# Tuning a nanobody against a DUF4325 protein

The target, a DUF4325 domain-containing protein from Sphingobacteriaceae (possibly just one domain of it): MQEQTIIKVNLSDGDKLSLYKELVQNLDKITALLVGYHFKSRGRVINVSVIESSVEFIKPLMATFMVQYTIGQFNACADVDFTEAATMEMLVDINLEKAEAVITGEYIPEREPDEF

The starting nanobody: QVQLQESGGGLVQAGGSLRLSCAASGTIGSFKSAGWYRQAPGKEREFVATINFDGSTNYADSVKGRFTISRDNAKNTVYLQMNSLKPEDTAVYYCAVRVSFFRGTAYWGQGTQVTVSS

A model of the two together, with the target as the first chain:
């Protein structure tokens, strides 16, 4: 599976700080993207943040960044919370003409390889 | 560049327990998956346990019910809890981690010796 979303951005160029600020303004969409990875396992996505130092342009209008978040699971019988830290590397592809960016999460195969 | 540090191996009497740890450095993200393998002298390396992206686990039949794989993503560490150890479990234990499915990149530890005496 691979999840993606489109965000509205107001960028004049490809500087890291401006992109970081736009990503933070769109944390709701980034959170929704992450929910797609954890919905089938009933994982609740909370505490989503963008790691500012991870924002790195690989091309003029294309960057990578890392989000950190928590996956929560609730046991209805015991009312016991289980949480686990997680990260996701993301690709952002900026279209200045449309004032949009496409954010793509990592590819996770439905069946993981048996061997390392 | 990811580097793995294994620990927790040693000598233990049959019926005893050990906990192996495998900590990674050189990455800012959590593992996508991890596993444990073992190799006894003169034998092929064999699968022991894996933990997948979604947290599901797989075990070799020879260790089911005795061994438990787990992870702590905040510490970039994977564990193997080994209970009810048998002399047949004597081997060098290797951890492996996958940091990306797209690049197919996996990293291996140098191994830790586990010796189970009668």
């Amino acid at each position: 599976m691979q999840e993606q979303t489109i965000i509205k951005v107001n960028l004049s160029d490809g500087d890291k700080l401006s992109l970081y600020k736009e990503l933070v303004q769109n944390l709701d969409k980034i959170t929704a993207l992450l929910v797609g990875y954890h919905f089938k396992s009933r994982g609740r996505v909370i505490n989503v943040s963008v790691i500012e130092s991870s924002v790195e342009f690989i091309k003029p209008l294309m960057a990578t960044f890392m989000v950190q978040y928590t996956i929560g699971q609730f046991n209805a019988c015991a009312d016991v919370d289980f949480t686990e830290a997680a990260t996701m590397e993301m690709l952002v592809d900026i279209n200045l003409e449309k004032a949009e960016a496409v954010i793509t999460g990592e590819y996770i195969p439905e069946r993981e390889p048996d061997e390392f | 560049q990811v580097q793995l540090q294994e620990s927790g191996g040693g000598l233990v009497q049959a019926g005893g327990s050990l906990r192996l740890s495998c900590a990674a450095s050189g990455t800012i993200g959590s593992f996508k998956s991890a596993g444990w393998y073992r190799q006894a002298p003169g034998k092929e390396r064999e699968f022991v346990a894996t933990i997948n992206f979604d947290g599901s686990t797989n075990y070799a039949d020879s260790v089911k019910g005795r061994f438990t794989i787990s992870r702590d993503n905040a510490k970039n560490t994977v564990y193997l809890q080994m209970n009810s150890l048998k002399p047949e479990d004597t081997a060098v234990y290797y951890c492996a981690v996958r940091v990306s499915f797209f690049r197919g990149t996996a990293y291996w530890g140098q191994g830790t010796q586990v010796t189970v005496s009668s």

Residues are numbered sequentially along each chain, without an antibody scheme. The target's site combined a strand around Glu84 to Met88, a helix bearing His38, and an acidic tail from Glu106 to Phe116. The nanobody met it with all three CDR loops and part of its framework.

The structures and binding changes described here were computed, never measured. Each candidate added mutations to the working design, the best nanobody up to that point, and was compared with it.

## 1. Ser30→Arg and Arg98→Lys

This candidate was predicted to bind far more weakly and was dropped. In CDR1, Ser30 had hydrogen-bonded to the target's Thr87, while CDR3's Arg98 lay against target Pro113 and Phe116 and bonded to the Glu115 backbone. Lysine keeps the charge but lacks arginine's flat tip. No reliable pose emerged to show which mutation mattered.

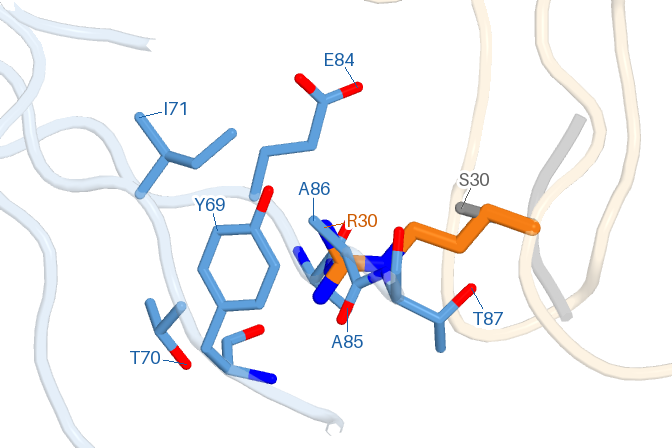
Ser30→Arg overlaid on the earlier pose near Ala85, Ala86 and Thr87, with the old side chain gray, the new one orange and target residues blue. Dashes in these pictures mark polar contacts in a single prediction; the description keeps to bonds found in a majority of the models.

## 2. Thr50→Phe and Val97→Ile

The modelled interface deteriorated, and the starting design stayed. Thr50 in CDR2 and Val97 in CDR3 had only grazed the target's Phe116. Larger side chains may have crowded that spot, though their placement was uncertain.

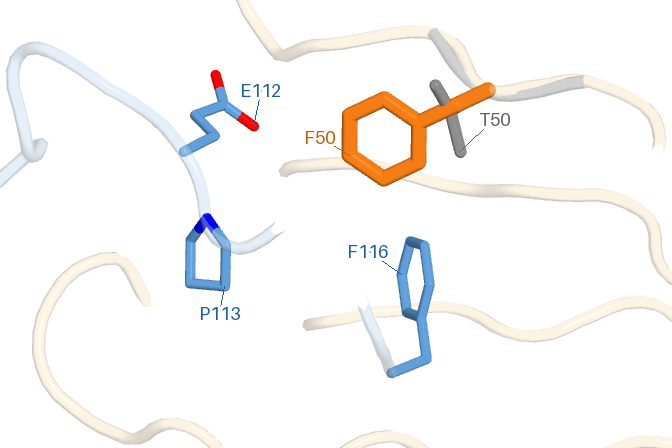
Thr50→Phe overlaid on the earlier pose, with target Glu112, Pro113 and Phe116.

## 3. Ala34→Ile and Phe53→Tyr

The result was expected to be a much weaker binder and was discarded. CDR1's Ala34 had brushed target Phe116, and CDR2's Phe53 had nestled against target His38, Met88 and Ile108. A hydroxyl might suit that largely nonpolar patch poorly, but there was no dependable pose to check.

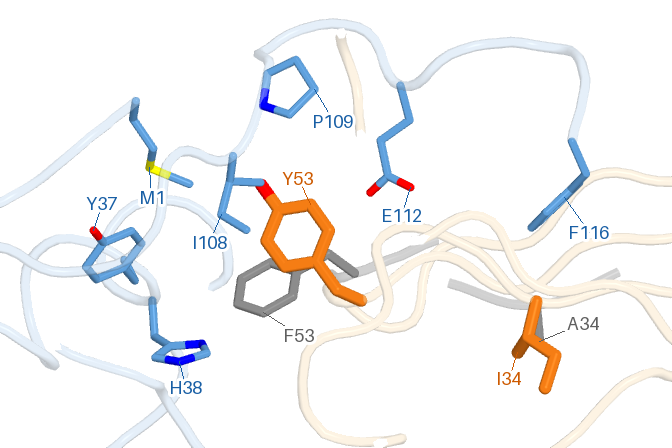
Phe53→Tyr and Ala34→Ile overlaid on the earlier pose, with target His38, Ile108 and Phe116.

## 4. Arg98→Lys and Phe101→Thr

These CDR3 mutations were predicted to bind worse and were not kept. Phe101 had covered the target's Ile108, Pro109 and Glu112, a surface threonine is probably too small to span. The pose was unresolved, and losing Arg98 could also have contributed.

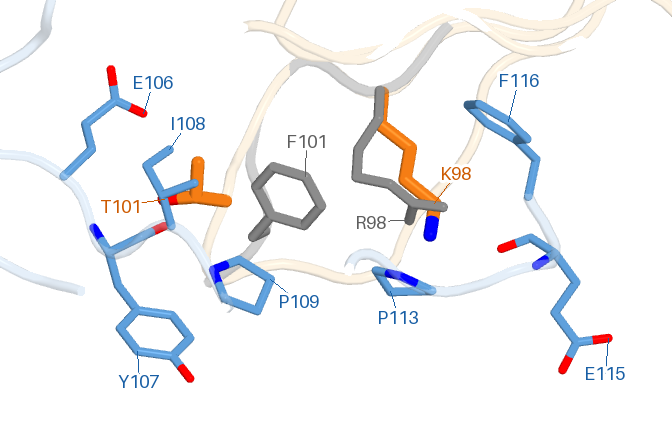
Phe101→Thr and Arg98→Lys overlaid on the earlier pose, with target Ile108, Pro109 and Phe116.

## 5. Ser30→Gly and Ala96→Val

Predicted binding weakened, leaving the working design unchanged. Glycine removed the hydroxyl that Ser30 offered target Thr87, and valine added bulk where CDR3's Ala96 already touched target Phe116. Either could have hurt; the complex could not be modelled with confidence.

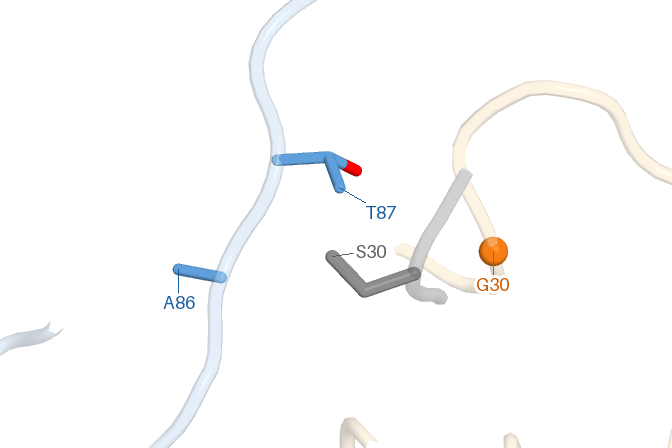
Ser30→Gly overlaid on the earlier pose, with target Ala86 and Thr87.

## 6. Lys32→Trp and Phe53→Ile

This pair was expected to make a weaker binder and was set aside. CDR1's Lys32 had formed a salt bridge with target Glu106, which neutral tryptophan cannot do, and isoleucine lacked the flat ring that had met target His38. The new arrangement remained uncertain.

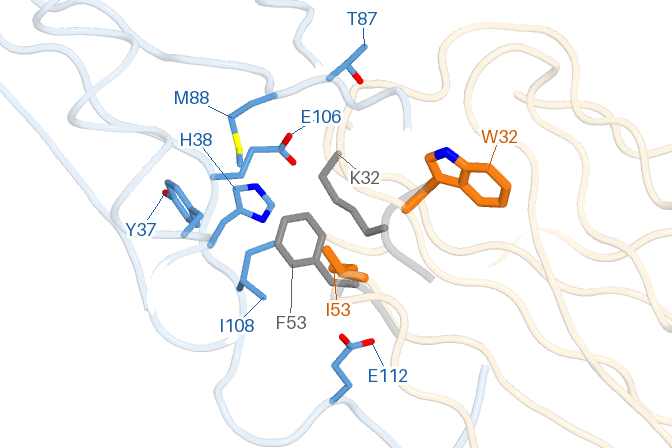
Phe53→Ile and Lys32→Trp overlaid on the earlier pose, with target His38, Met88, Glu106 and Ile108.

## 7. Ser33→Asn and Arg98→Tyr

The modelled interface deteriorated sharply, so neither mutation stayed. CDR1's Ser33 had only skimmed target Glu112 and Phe116. Replacing Arg98 removed a positive charge beside the acidic tail, a plausible cost that no trustworthy pose was available to confirm.

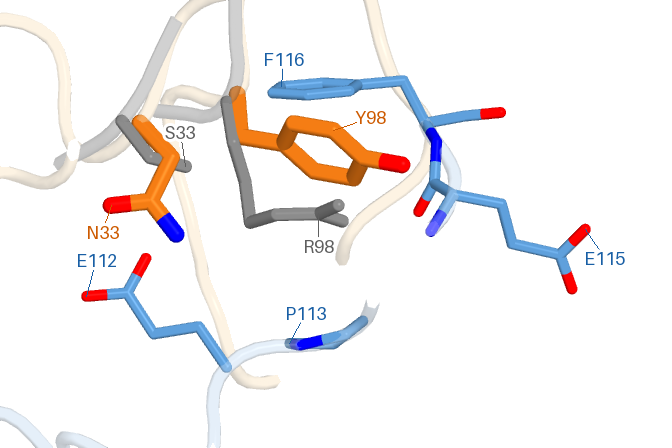
Arg98→Tyr and Ser33→Asn overlaid on the earlier pose, with target Glu112, Glu115 and Phe116.

## 8. Ser30→Val and Phe53→Met

The candidate was predicted to bind much worse and was rejected. Valine has no hydroxyl for target Thr87, and flexible methionine may fill the space by target Met88 and Ile108 less well than a rigid ring. Its binding geometry was unclear.

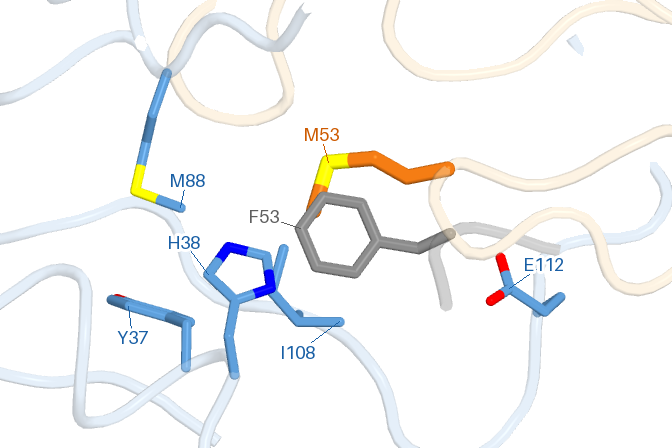
Phe53→Met with target His38, Met88 and Ile108.

## 9. Val99→Ile and Thr105→Leu

These mutations were predicted to weaken binding and were left behind. Neither CDR3 position had held a steady target contact, and the candidate had no convincing pose, so contacts did not explain the loss.

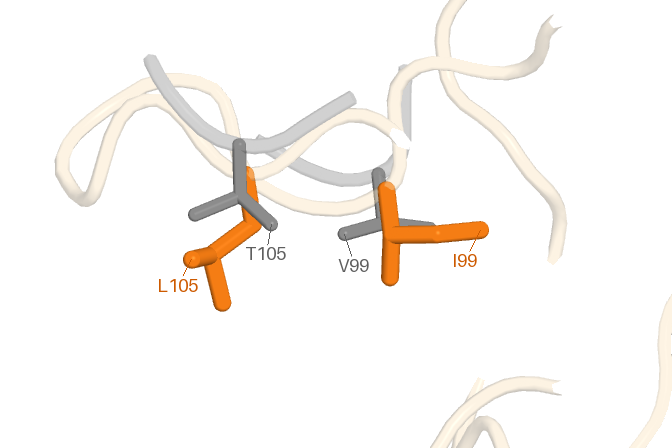
Val99→Ile and Thr105→Leu overlaid on the earlier pose, with no target residue close enough to draw.

## 10. Ile28→Lys and Ser30→Tyr

This CDR1 pair was predicted to bind more tightly and became the working design. Tyr30 spread across the target's Ala85, Ala86 and Thr87, keeping a backbone hydrogen bond to Thr87. Small alanines leave room for a ring, which may have outweighed serine's lost bonds.

Lys28 only brushed target Glu56 and Met66, where Ile28 had rested against Met66. Elsewhere, the nanobody's Asn52 gained a hydrogen bond to the target's Glu112 backbone, while Phe53 lost its bond to that residue. Neither mutation was tested alone.

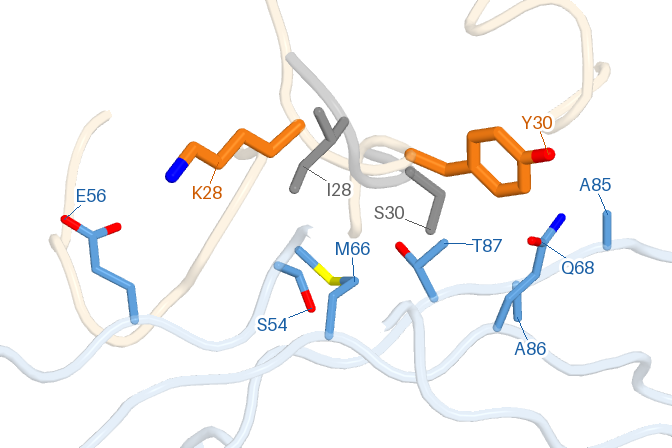
Ser30→Tyr and Ile28→Lys with target Glu56, Met66, Ala85, Ala86 and Thr87.

## 11. Thr50→Val and Asp54→Asn

The modelled interface improved, and both CDR2 mutations were carried forward. Val50 settled against target Phe116, offering a nonpolar surface at threonine's size, unlike the bulky phenylalanine tried earlier. Asn54 grazed target Ser41 just as aspartate had, but shedding a negative charge near the acidic tail may have helped. The nanobody's Lys28 also gained a salt bridge with target Glu89, and Phe53 recovered its bond to Glu112.

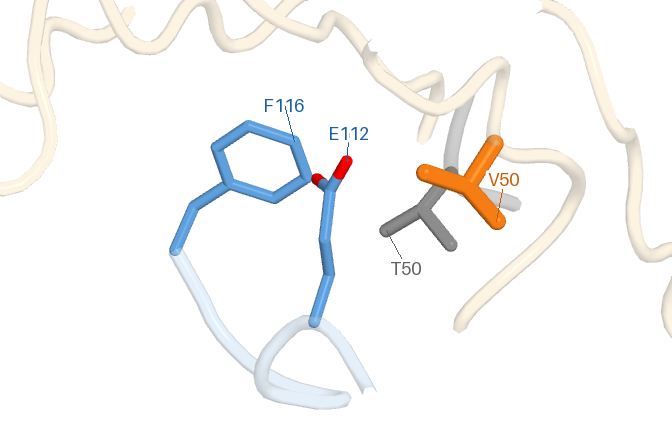
Thr50→Val with target Glu112 and Phe116.

## 12. Lys32→Arg and Ala34→Gly

A far weaker binder was predicted, and the working design stood. Lys32 by now bonded to the target's Thr87 backbone and touched Ile108, besides pairing with Glu106. Arginine might have fitted that junction poorly, or glycine might have loosened CDR1; the pose was too uncertain to tell.

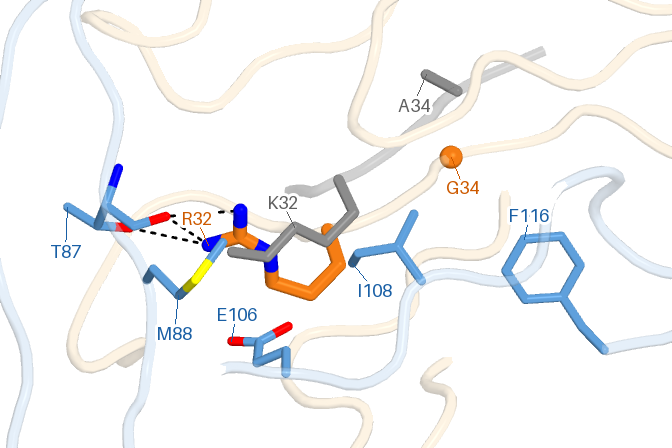
Lys32→Arg and Ala34→Gly with target Thr87, Glu106, Ile108 and Phe116.

## 13. Tyr30→Phe and Lys32→Arg

The candidate was predicted to bind far worse and was not adopted. Phe30 reproduced tyrosine's contacts. Arg32 kept the salt bridge to target Glu106 and bonded to Thr87, but leaned on Met88 and Glu106 instead of Ile108.

The pose shifted, adding CDR3 contacts while breaking hydrogen bonds from the nanobody's Ser33 and Tyr37 to target Glu112 and Asp114. Arginine seemed the likelier cause, although it was never isolated.

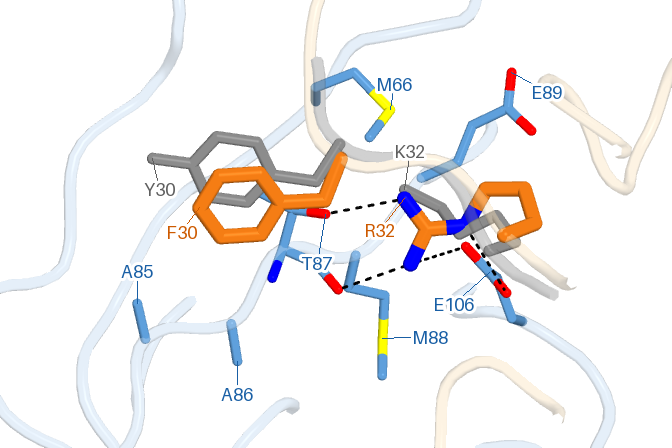
Lys32→Arg and Tyr30→Phe, with the old binder overlaid on the new pose, beside target Ala85, Thr87, Met88 and Glu106.

## 14. Asn54→Arg and Val99→Thr

This candidate was expected to be a stronger binder and took over as the working design. Where Asn54 had just reached target Ser41, Arg54 lay against it, hydrogen-bonded to the backbones of the target's Tyr37 and Pro109, and made a salt bridge and a backbone hydrogen bond with Glu112. A long, positive side chain could thus link the helix to the acidic tail.

Thr99, like valine, hardly touched target Glu106. The contacts pointed to Arg54, though the mutations came together.

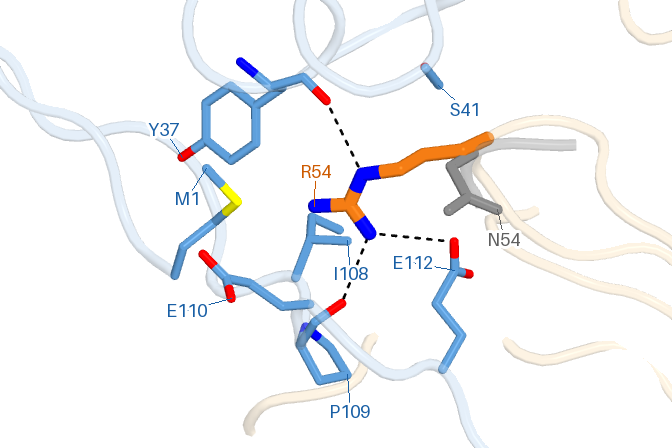
Asn54→Arg with target Tyr37, Ser41, Pro109 and Glu112.

## 15. Lys32→Ile and Phe102→Trp

Predicted binding became much weaker, and the pair was dropped. Isoleucine could supply neither Lys32's salt bridge to target Glu106 nor its side-chain hydrogen bonding. CDR3's Phe102 had only skimmed target Tyr107, and without a credible pose, tryptophan's role was unknown.

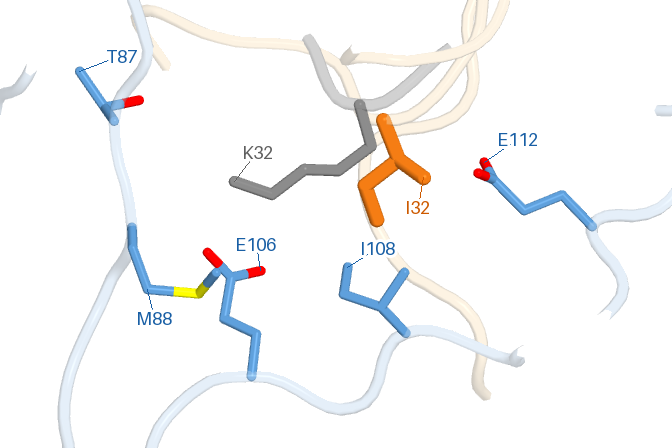
Lys32→Ile overlaid on the earlier pose, with target Thr87, Glu106 and Ile108.

## 16. Phe53→Tyr and Arg98→Lys

The modelled interface deteriorated greatly, so the working design was retained. Tyr53 found a hydrogen bond to target Tyr69 and still touched Ile108, but lost His38 and Met88. Lys98 preserved arginine's contacts with target Glu115 and Phe116. The nanobody's Arg54 also lost its bond to the target's Tyr37. The new hydrogen bond may not have repaid the lost packing, though lysine could have shared the blame.

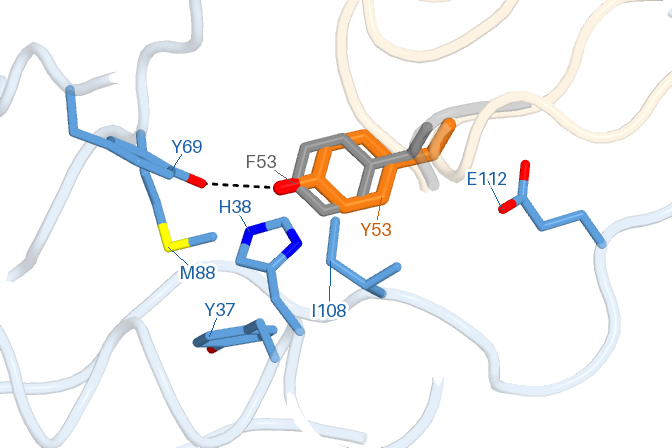
Phe53→Tyr with target His38, Tyr69, Met88 and Ile108.

## 17. Lys32→His and Ser33→Gly

These CDR1 mutations were predicted to bind far more weakly and were discarded. Histidine, shorter and mostly neutral, was probably a poor partner for target Glu106, while Ser33 had only brushed target Phe116. No firm pose separated their effects.

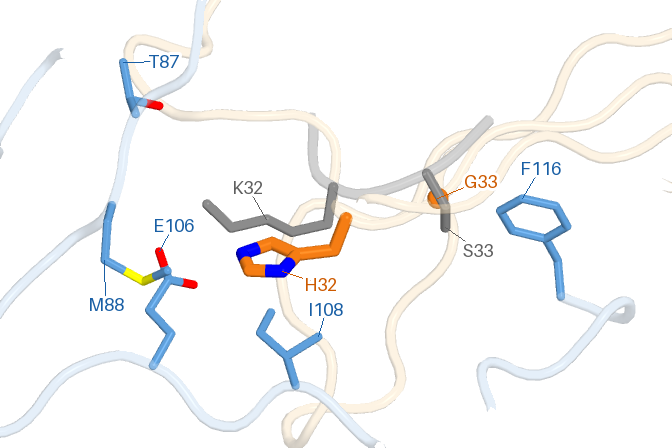
Lys32→His and Ser33→Gly overlaid on the earlier pose, with target Thr87, Glu106 and Phe116.

## What the target wants

The best design was candidate 14, carrying Ile28→Lys, Ser30→Tyr, Thr50→Val, Asp54→Arg and Val99→Thr. It was predicted to bind far better than the start, with a confidently modelled interface.

Its sequence: QVQLQESGGGLVQAGGSLRLSCAASGTKGYFKSAGWYRQAPGKEREFVAVINFRGSTNYADSVKGRFTISRDNAKNTVYLQMNSLKPEDTAVYYCAVRTSFFRGTAYWGQGTQVTVSS

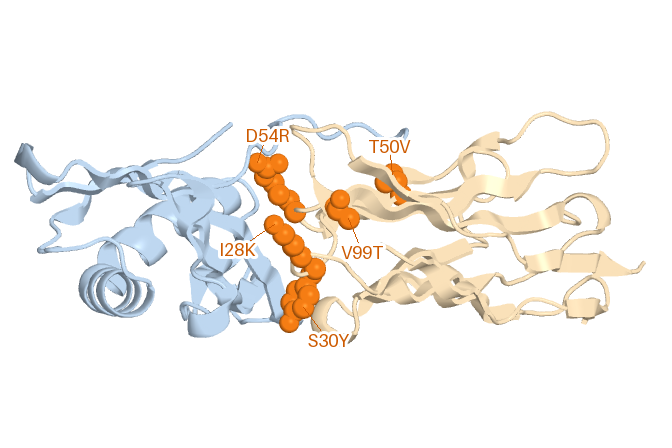
The final complex, with the target pale blue, the nanobody pale orange and the changed side chains as orange spheres.

The predictions favor positive nanobody residues facing the target's glutamates: Lys28 at Glu89, Lys32 at Glu106, Arg54 at Glu112 and the framework's Arg71 at Glu84. They favor nanobody rings on the nonpolar patches: Tyr30 along Ala85 to Thr87, Phe53 against His38, Met88 and Ile108, and Phe101 over Ile108 and Pro109. Around the target's Phe116, they favor compact Val50 and Ala96 alongside the nanobody's Tyr37, Arg98 and Trp108.

They argue against adding bulk beside target Phe116, keeping an acid at nanobody position 54, or replacing Lys32, Phe53 or Arg98. Every candidate that altered one of those three was predicted to bind worse, even with a close chemical relative. Because mutations always came in pairs, these preferences remain inferences.